The target is a DUF835 domain-containing protein from Asanoa. Its binding site spans several strands and their neighbouring loops, where hydrophobic side chains lie among acidic ones.

Target sequence: MMSLLVHAYVRGPAGEMLFLDGPAGSDLAGPTTARTGIYGAPCVVALGARMLPMLATQDVYAETAAELDALDADCVLLLDNLGYVSASVGRDPDFLTQRLTNIADAINRARSAGGSVVIW

The starting binder is a 120-residue nanobody: QVQLQESGGGLVQPGGSLRLSCAASGFTFGDYGMYWVRQAPEKGLEWVSTISGDGGSTYYKDSVKGRFTVSRDNAKNTLYLQMNSLKPEDAAQYYCAAFILEDGPRRGYRGQGTQVTVSS

Predicted starting complex, target first:
């Protein structure tokens, strides 16, 4: 069963993505429908999220420090507005917290390794 | 359209061998690195191996080094994983993956997978 996944990675000498390990379940970012139903939902766009709404139409890559910061800011923004987001998209706040925390944790793993994050 | 189709899974005894294949179409196969990932029940996707587009660089998860060999035949658009000395912890659904950028945003693709079962 395919889901929306988040992974931290570094690049090999030929540009290959080399995924970093995380705890079991830490790669889950939601069902595939979360692209439009959560991250690309009008409420998330209206809050001013910049990178997460791109998931509605494409995979998201955060490959620079600025991009990692922007993706992290989106996670913080949604978590700071959790009640509003939960009510607007019809999802349990604990579910949203878990998935956003998985993304934030992947960003931390990437920062520690000098790496990047992909959501795909 | 991009398609990835894995085959070659099956049931083996511990210490046995299997060779997985991944038939690729819909993109310029030799331009992209390829990935083997696996998923055991109730776990996230675990990276296993990476090979560069020209086949010149290979990378392995530590637990499979020396037992698994990734290779590719760019003339046949086929990726392989030779698995020797199989252990019960290697049992999983195995997927090939690629991250492809040919016209539009880079997108990750996974096949439907092939099951590897290792039982005494």
């Amino acid at each position: 069963m395919m889901s929306l996944l988040v992974h931290a990675y570094v690049r090999g000498p030929a540009g290959e993505m080399l995924f970093l390990d995380g705890p079991a379940g830490s790669d889950l970012a939601g069902p595939t429908t979360a692209r439009t139903g959560i991250y690309g939902a009008p409420c998330v766009v209206a809050l001013g999220a910049r990178m997460l709404p791109m998931l509605a139409t494409q995979d998201v890559y955060a490959e620079t420090a600025a991009e990692l910061d922007a993706l992290d800011a989106d996670c913080v923004l949604l978590l700071d507005n959790l009640g509003y987001v939960s009510a607007s998209v019809g999802r349990d706040p604990d579910f949203l917290t878990q998935r956003l925390t998985n993304i934030a944790d992947a960003i931390n793993r990437a920062r520690s390794a000098g790496g990047s994050v992909v959501i795909w | 359209q991009v398609q990835l189709q894995e085959s070659g899974g099956g049931l083996v005894q511990p210490g046995g061998s299997l060779r997985l294949s991944c038939a690729a179409s819909g993109f310029t196969f030799g331009d992209y690195g390829m990935y083997w990932v696996r998923q055991a029940p109730e776990k996230g996707l675990e990276w296993v191996s990476t090979i560069s587009g020209d086949g010149g660089s290979t990378y392995y998860k530590d637990s499979v080094k020396g037992r698994f060999t990734v290779s590719r035949d760019n003339a046949k658009n086929t990726l392989y994983l030779q698995m020797n000395s199989l252990k019960p912890e290697d049992a999983a659904q195995y997927y090939c993956a690629a991250f492809i950028l040919e016209d539009g945003p880079r997108r990750g693709y996974r096949g439907q997978g092939t099951q590897v079962t290792v039982s005494s």

Residues are numbered sequentially along each chain, not by an antibody scheme. All structures and outcomes here are computed predictions about the interface, not measurements. Each design is compared with its parent, the best design so far.

## Design 1: F99W

In CDR3, binder F99 rests against target M17, F19, Y61 and W120. Per the model, F99W probably lowers affinity. No reliable pose emerges, so it is only an inference that the larger ring fits this cluster poorly. The parent keeps F99.

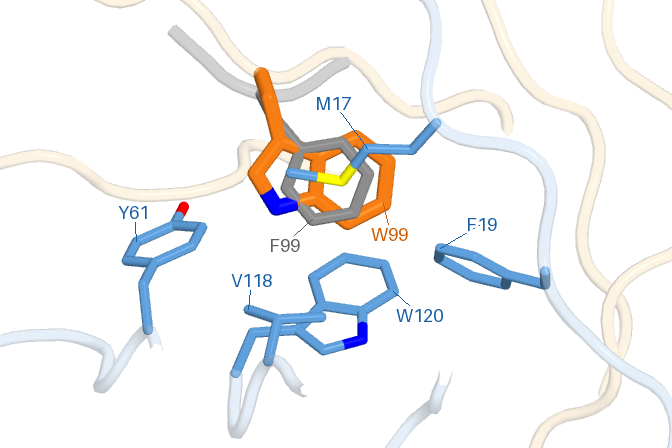
F99W beside target M17, F19, Y61, V118 and W120, with the old side chain gray, the new one orange and target residues blue. Each close-up shows one of several predicted models, with close polar atoms joined by dashes; only those that persist from model to model count as bonds in the text.

## Design 2: Y59W

Binder Y59, in CDR2, lies against target P13, E16 and L18 and hydrogen bonds to E16. Y59W strengthens predicted binding. Tryptophan keeps all three neighbours without the hydrogen bond, and binder L45 gains contact with target H7. A broad ring may be worth more here than a hydroxyl. This design becomes the parent.

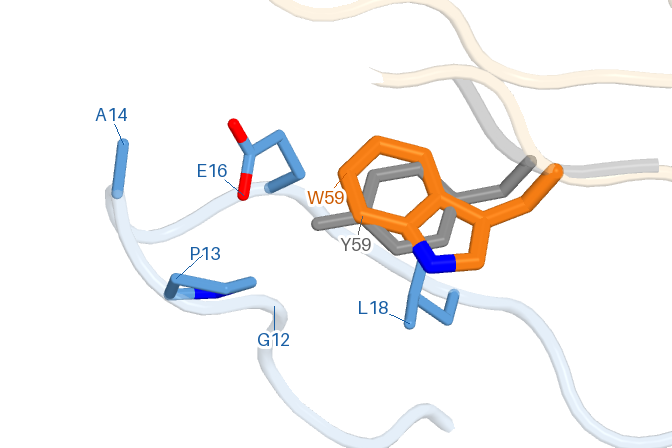
Y59W with target G12, P13, A14, E16 and L18.

## Design 3: G30S

Consider G30S, at a CDR1 glycine with no lasting target contact. It is predicted to hurt binding. Serine also makes no stable contact, so the interface offers no explanation. The parent is unchanged.

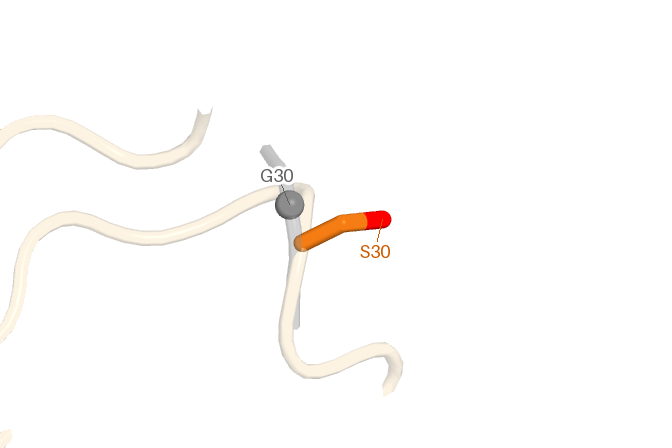
G30S, with no target residue near enough to draw.

## Design 4: G30S and G33A

Neither of these CDR1 glycines consistently touches the target. Incorporating G30S and G33A is expected to boost affinity. S30 still lacks a partner, but the new methyl group of A33 meets target E16. Since G30S alone is unfavorable, the gain likely depends on G33A. Both edits are carried forward.

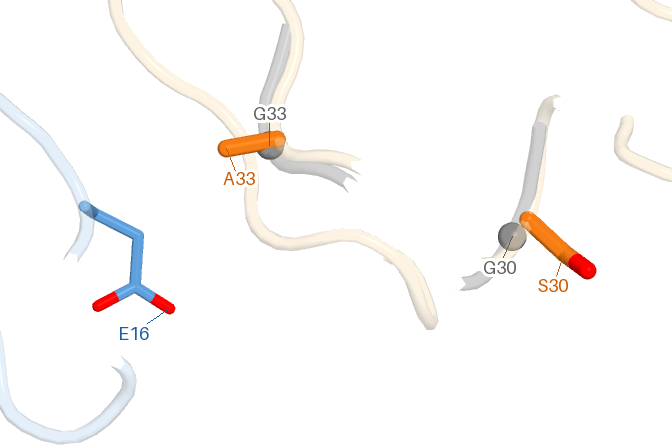
G33A and G30S with target E16.

## Design 5: A33L

A33L enlarges the binder alanine that now touches target E16. The prediction is that it greatly weakens binding. The complex cannot be modelled with confidence; plausibly, a space that accepts a methyl group cannot hold a branched chain. A33 stays.

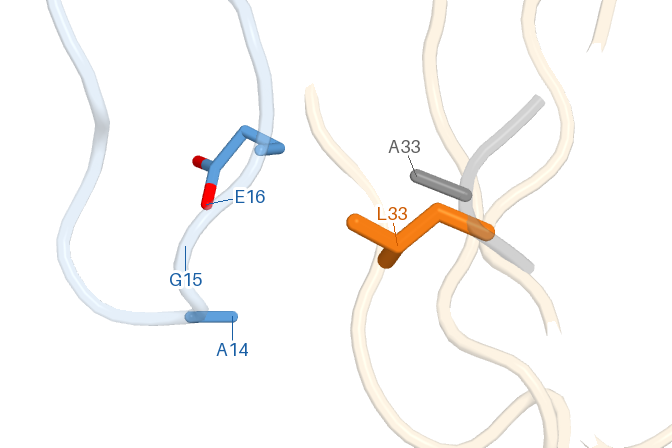
A33L with target A14, G15 and E16.

## Design 6: Y35L

Binder Y35, in CDR1, touches target M17 and hydrogen bonds to its backbone. With Y35L, the modelled nanobody binds more readily. Leucine contacts target F19 instead. Binder R106 also gains a backbone hydrogen bond to target Y61 and no longer sits near the like-charged target R11. Better hydrophobic fit and less repulsion may both contribute. This design becomes the parent.

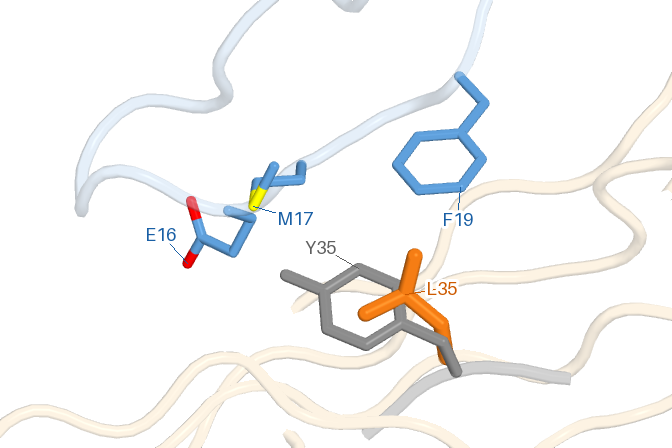
Y35L with target E16, M17 and F19.

## Design 7: A33Y

A33Y puts an aromatic ring where the binder's alanine meets target E16. Per the model, it probably lowers affinity sharply. Tyrosine reaches both E16 and M17, but binder R106 loses its backbone bond to target Y61 and again approaches target R11. As with leucine, the bulk seems hard to accommodate. The edit is dropped.

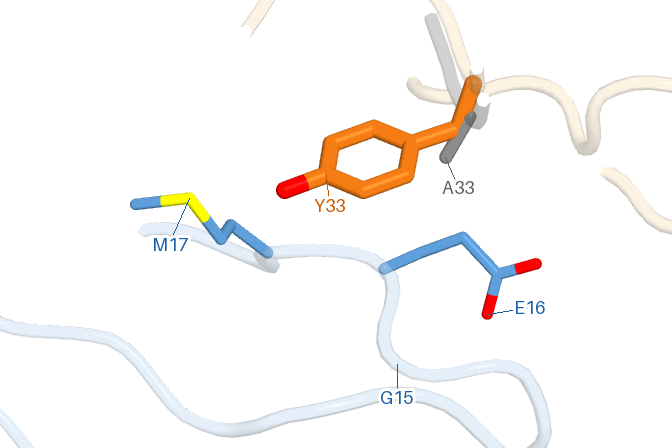
A33Y with target G15, E16 and M17.

## Design 8: W59Y

Binder W59 covers target P13, E16 and L18. The reversion W59Y weakens computed binding. Tyrosine retains these contacts, adds target G12 and recovers the E16 hydrogen bond, while binder R106 nears target R11. Together with design 2, this suggests that the larger ring outweighs the polar bond. W59 stays.

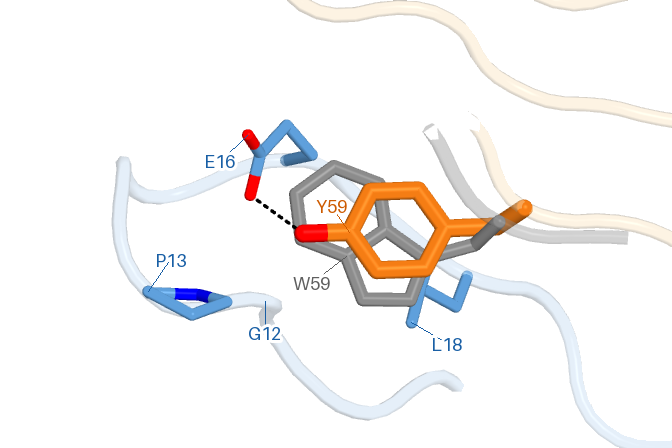
W59Y with target G12, P13, E16 and L18.

## Design 9: F99W

Now take F99W in the current parent, where F99 contacts target M17, F19, Y61, V118 and W120. It is predicted to hurt binding badly. Tryptophan keeps the other partners but loses V118, which suggests that it cannot settle into the cluster as phenylalanine does. F99 is retained.

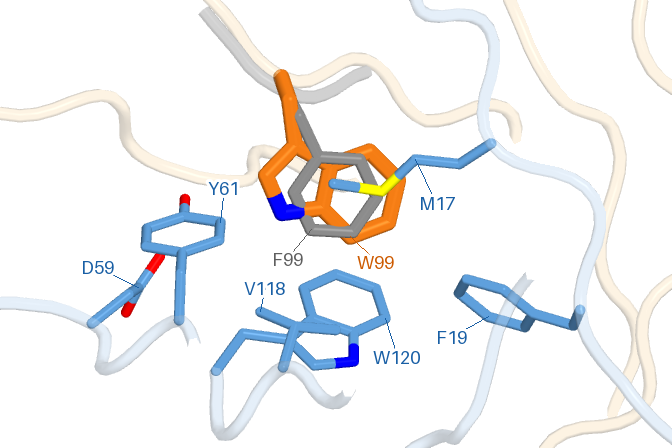
F99W with target M17, F19, D59, Y61, V118 and W120.

## Design 10: W59K

W59K replaces the binder ring lying on target P13, E16 and L18 with a flexible, positive chain. Incorporating it is expected to reduce affinity greatly. Lysine touches only L18 and forms no salt bridge with E16, and binder R106 moves near target R11. Lost packing is the likely cost. The parent stands.

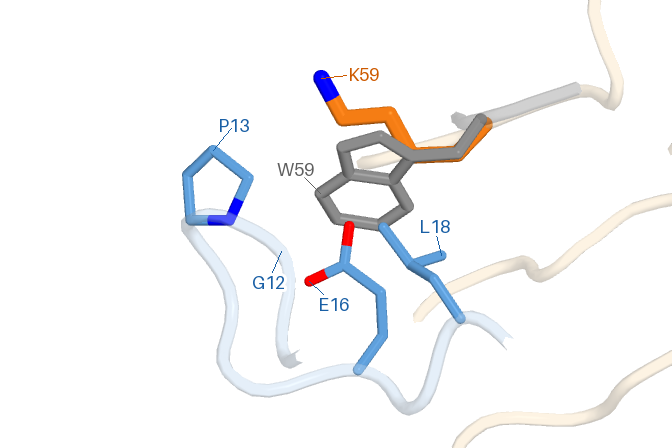
W59K with target G12, P13, E16 and L18.

## Design 11: S52I

Binder S52, in CDR2, sits against target E16. The prediction is that S52I weakens binding substantially. Isoleucine still touches E16, but binder A33 no longer does, and binder R106 approaches target R11. The branched chain may crowd the glutamate away from alanine. S52 stays.

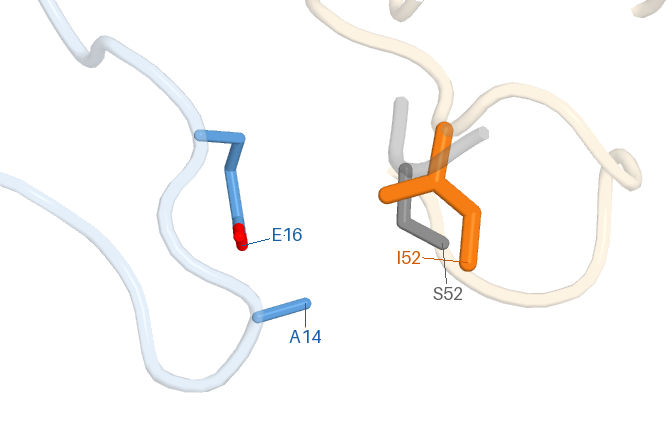
S52I with target A14 and E16.

## Design 12: W59Y and R107N

Binder W59 rests on target P13, E16 and L18, while R107 in CDR3 only grazes target D59 and Y61. With W59Y and R107N, the modelled nanobody binds far less readily. Tyrosine regains target G12 and the E16 hydrogen bond, N107 brushes target Q58, D59 and Y61, and binder R106 nears target R11. The loss exceeds that of W59Y alone, so R107N probably adds harm, perhaps by removing positive charge near D59. Neither edit is kept.

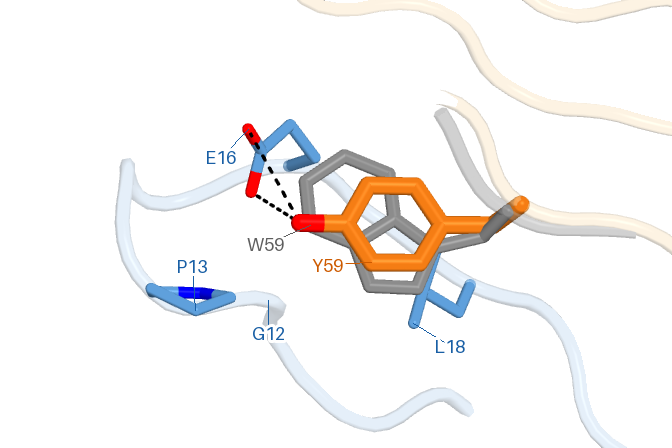
W59Y with target G12, P13, E16 and L18.

## Design 13: T50I and F99Y

Binder T50, in CDR2, touches target E16 and L18 and hydrogen bonds to the M17 backbone, while F99 occupies the hydrophobic cluster. Per the model, T50I with F99Y probably lowers affinity steeply. No dependable pose results. Isoleucine removes a bonding hydroxyl and tyrosine adds one in nonpolar surroundings, so either could be responsible. Both are discarded.

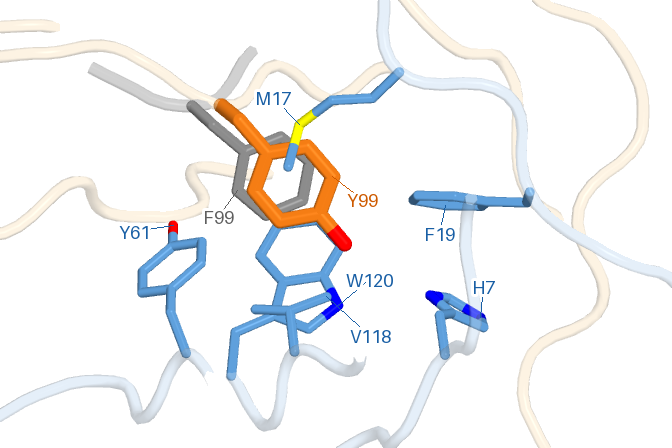
F99Y with target H7, M17, F19, Y61, V118 and W120.

## Design 14: S52E and A97S

Binder S52 adjoins target E16, and A97 in CDR3 leans on target W120. S52E with A97S greatly weakens predicted binding. E52 brings negative charge beside E16, S97 hardly reaches W120, and binder R106 nears target R11. Repulsion and lost packing are both plausible causes, but they cannot be separated here. The parent is unchanged.

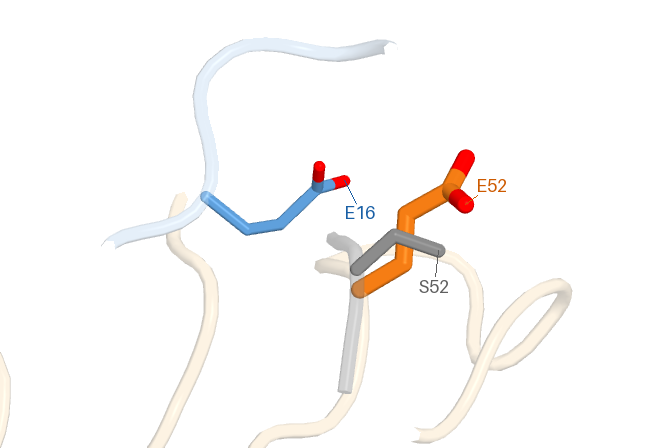
S52E with target E16.

## Design 15: G108A

Consider G108A, at a CDR3 glycine whose backbone hydrogen bonds to target D59. It is predicted to hurt binding. Alanine keeps that bond and touches target W120, but binder A97 loses W120 and binder R110 loses target L5. The methyl group appears to gain its contact at its neighbours' expense. G108 stays.

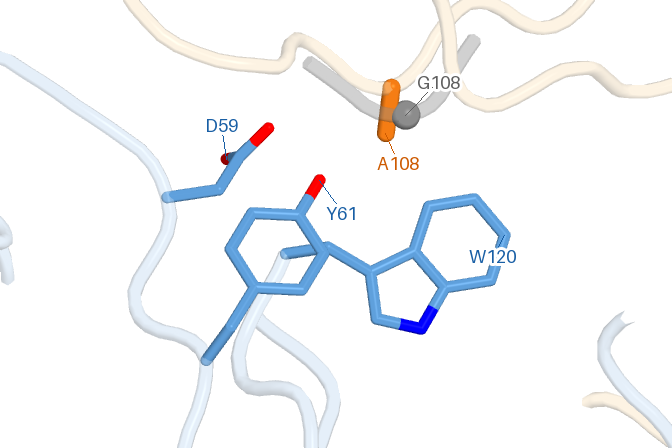
G108A with target D59, Y61 and W120.

## Design 16: G108L

G108L places a larger side chain on the same binder backbone that bonds to target D59. Incorporating it is expected to reduce affinity severely. No trustworthy pose is found, but the trend from glycine through alanine to leucine suggests that there is little spare room. The edit is dropped.

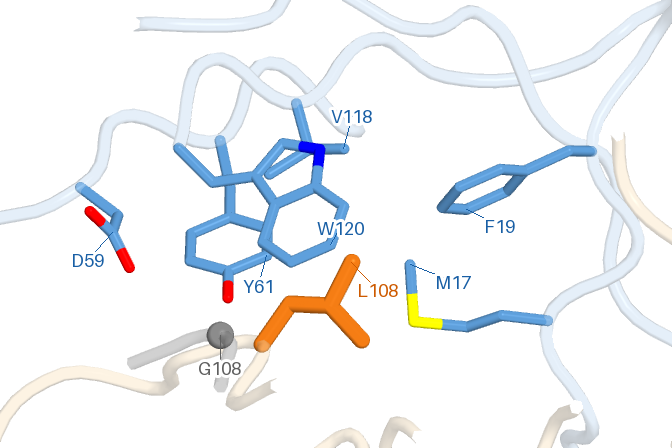
G108L with target M17, F19, D59, Y61, V118 and W120.

## What the predictions favor

Design 6 is the best overall. It carries G30S, G33A, Y35L and Y59W, has a confidently modelled interface, and is predicted to bind far better than the starting nanobody.

Final sequence: QVQLQESGGGLVQPGGSLRLSCAASGFTFSDYAMLWVRQAPEKGLEWVSTISGDGGSTWYKDSVKGRFTVSRDNAKNTLYLQMNSLKPEDAAQYYCAAFILEDGPRRGYRGQGTQVTVSS

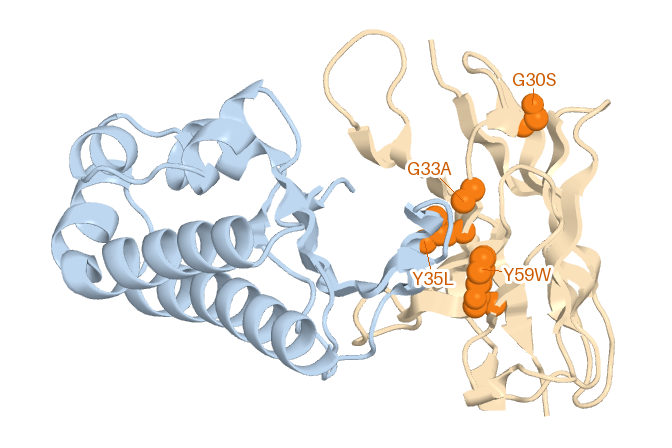
The final complex, with the target pale blue, the binder pale orange and side chains that differ from the start as orange spheres.

The predictions favor hydrophobic side chains matched to the available space: phenylalanine at binder position 99 for target M17, F19, Y61, V118 and W120, leucine at 35 against target F19, and tryptophan at 59 across target P13, E16 and L18. Around target E16, they favor small residues, with alanine at 33 and serine at 52. Position 108 does best as glycine, its backbone bonded to target D59. Binder T50, A97 and R107 also seem worth keeping, although each is changed only alongside another edit.

Unedited positions complete the modelled interface. Binder K61 and R106 form salt bridges with target D21 and E63, respectively, while framework L45, W47 and R110 add packing against the target's strands.

The predictions disfavor bulk at binder positions 33, 52 and 108, a larger ring at 99, and lysine at 59. They also hint against placing like charges near target E16 or R11. An extra contact or hydrogen bond appears useful only when the surrounding fit is preserved.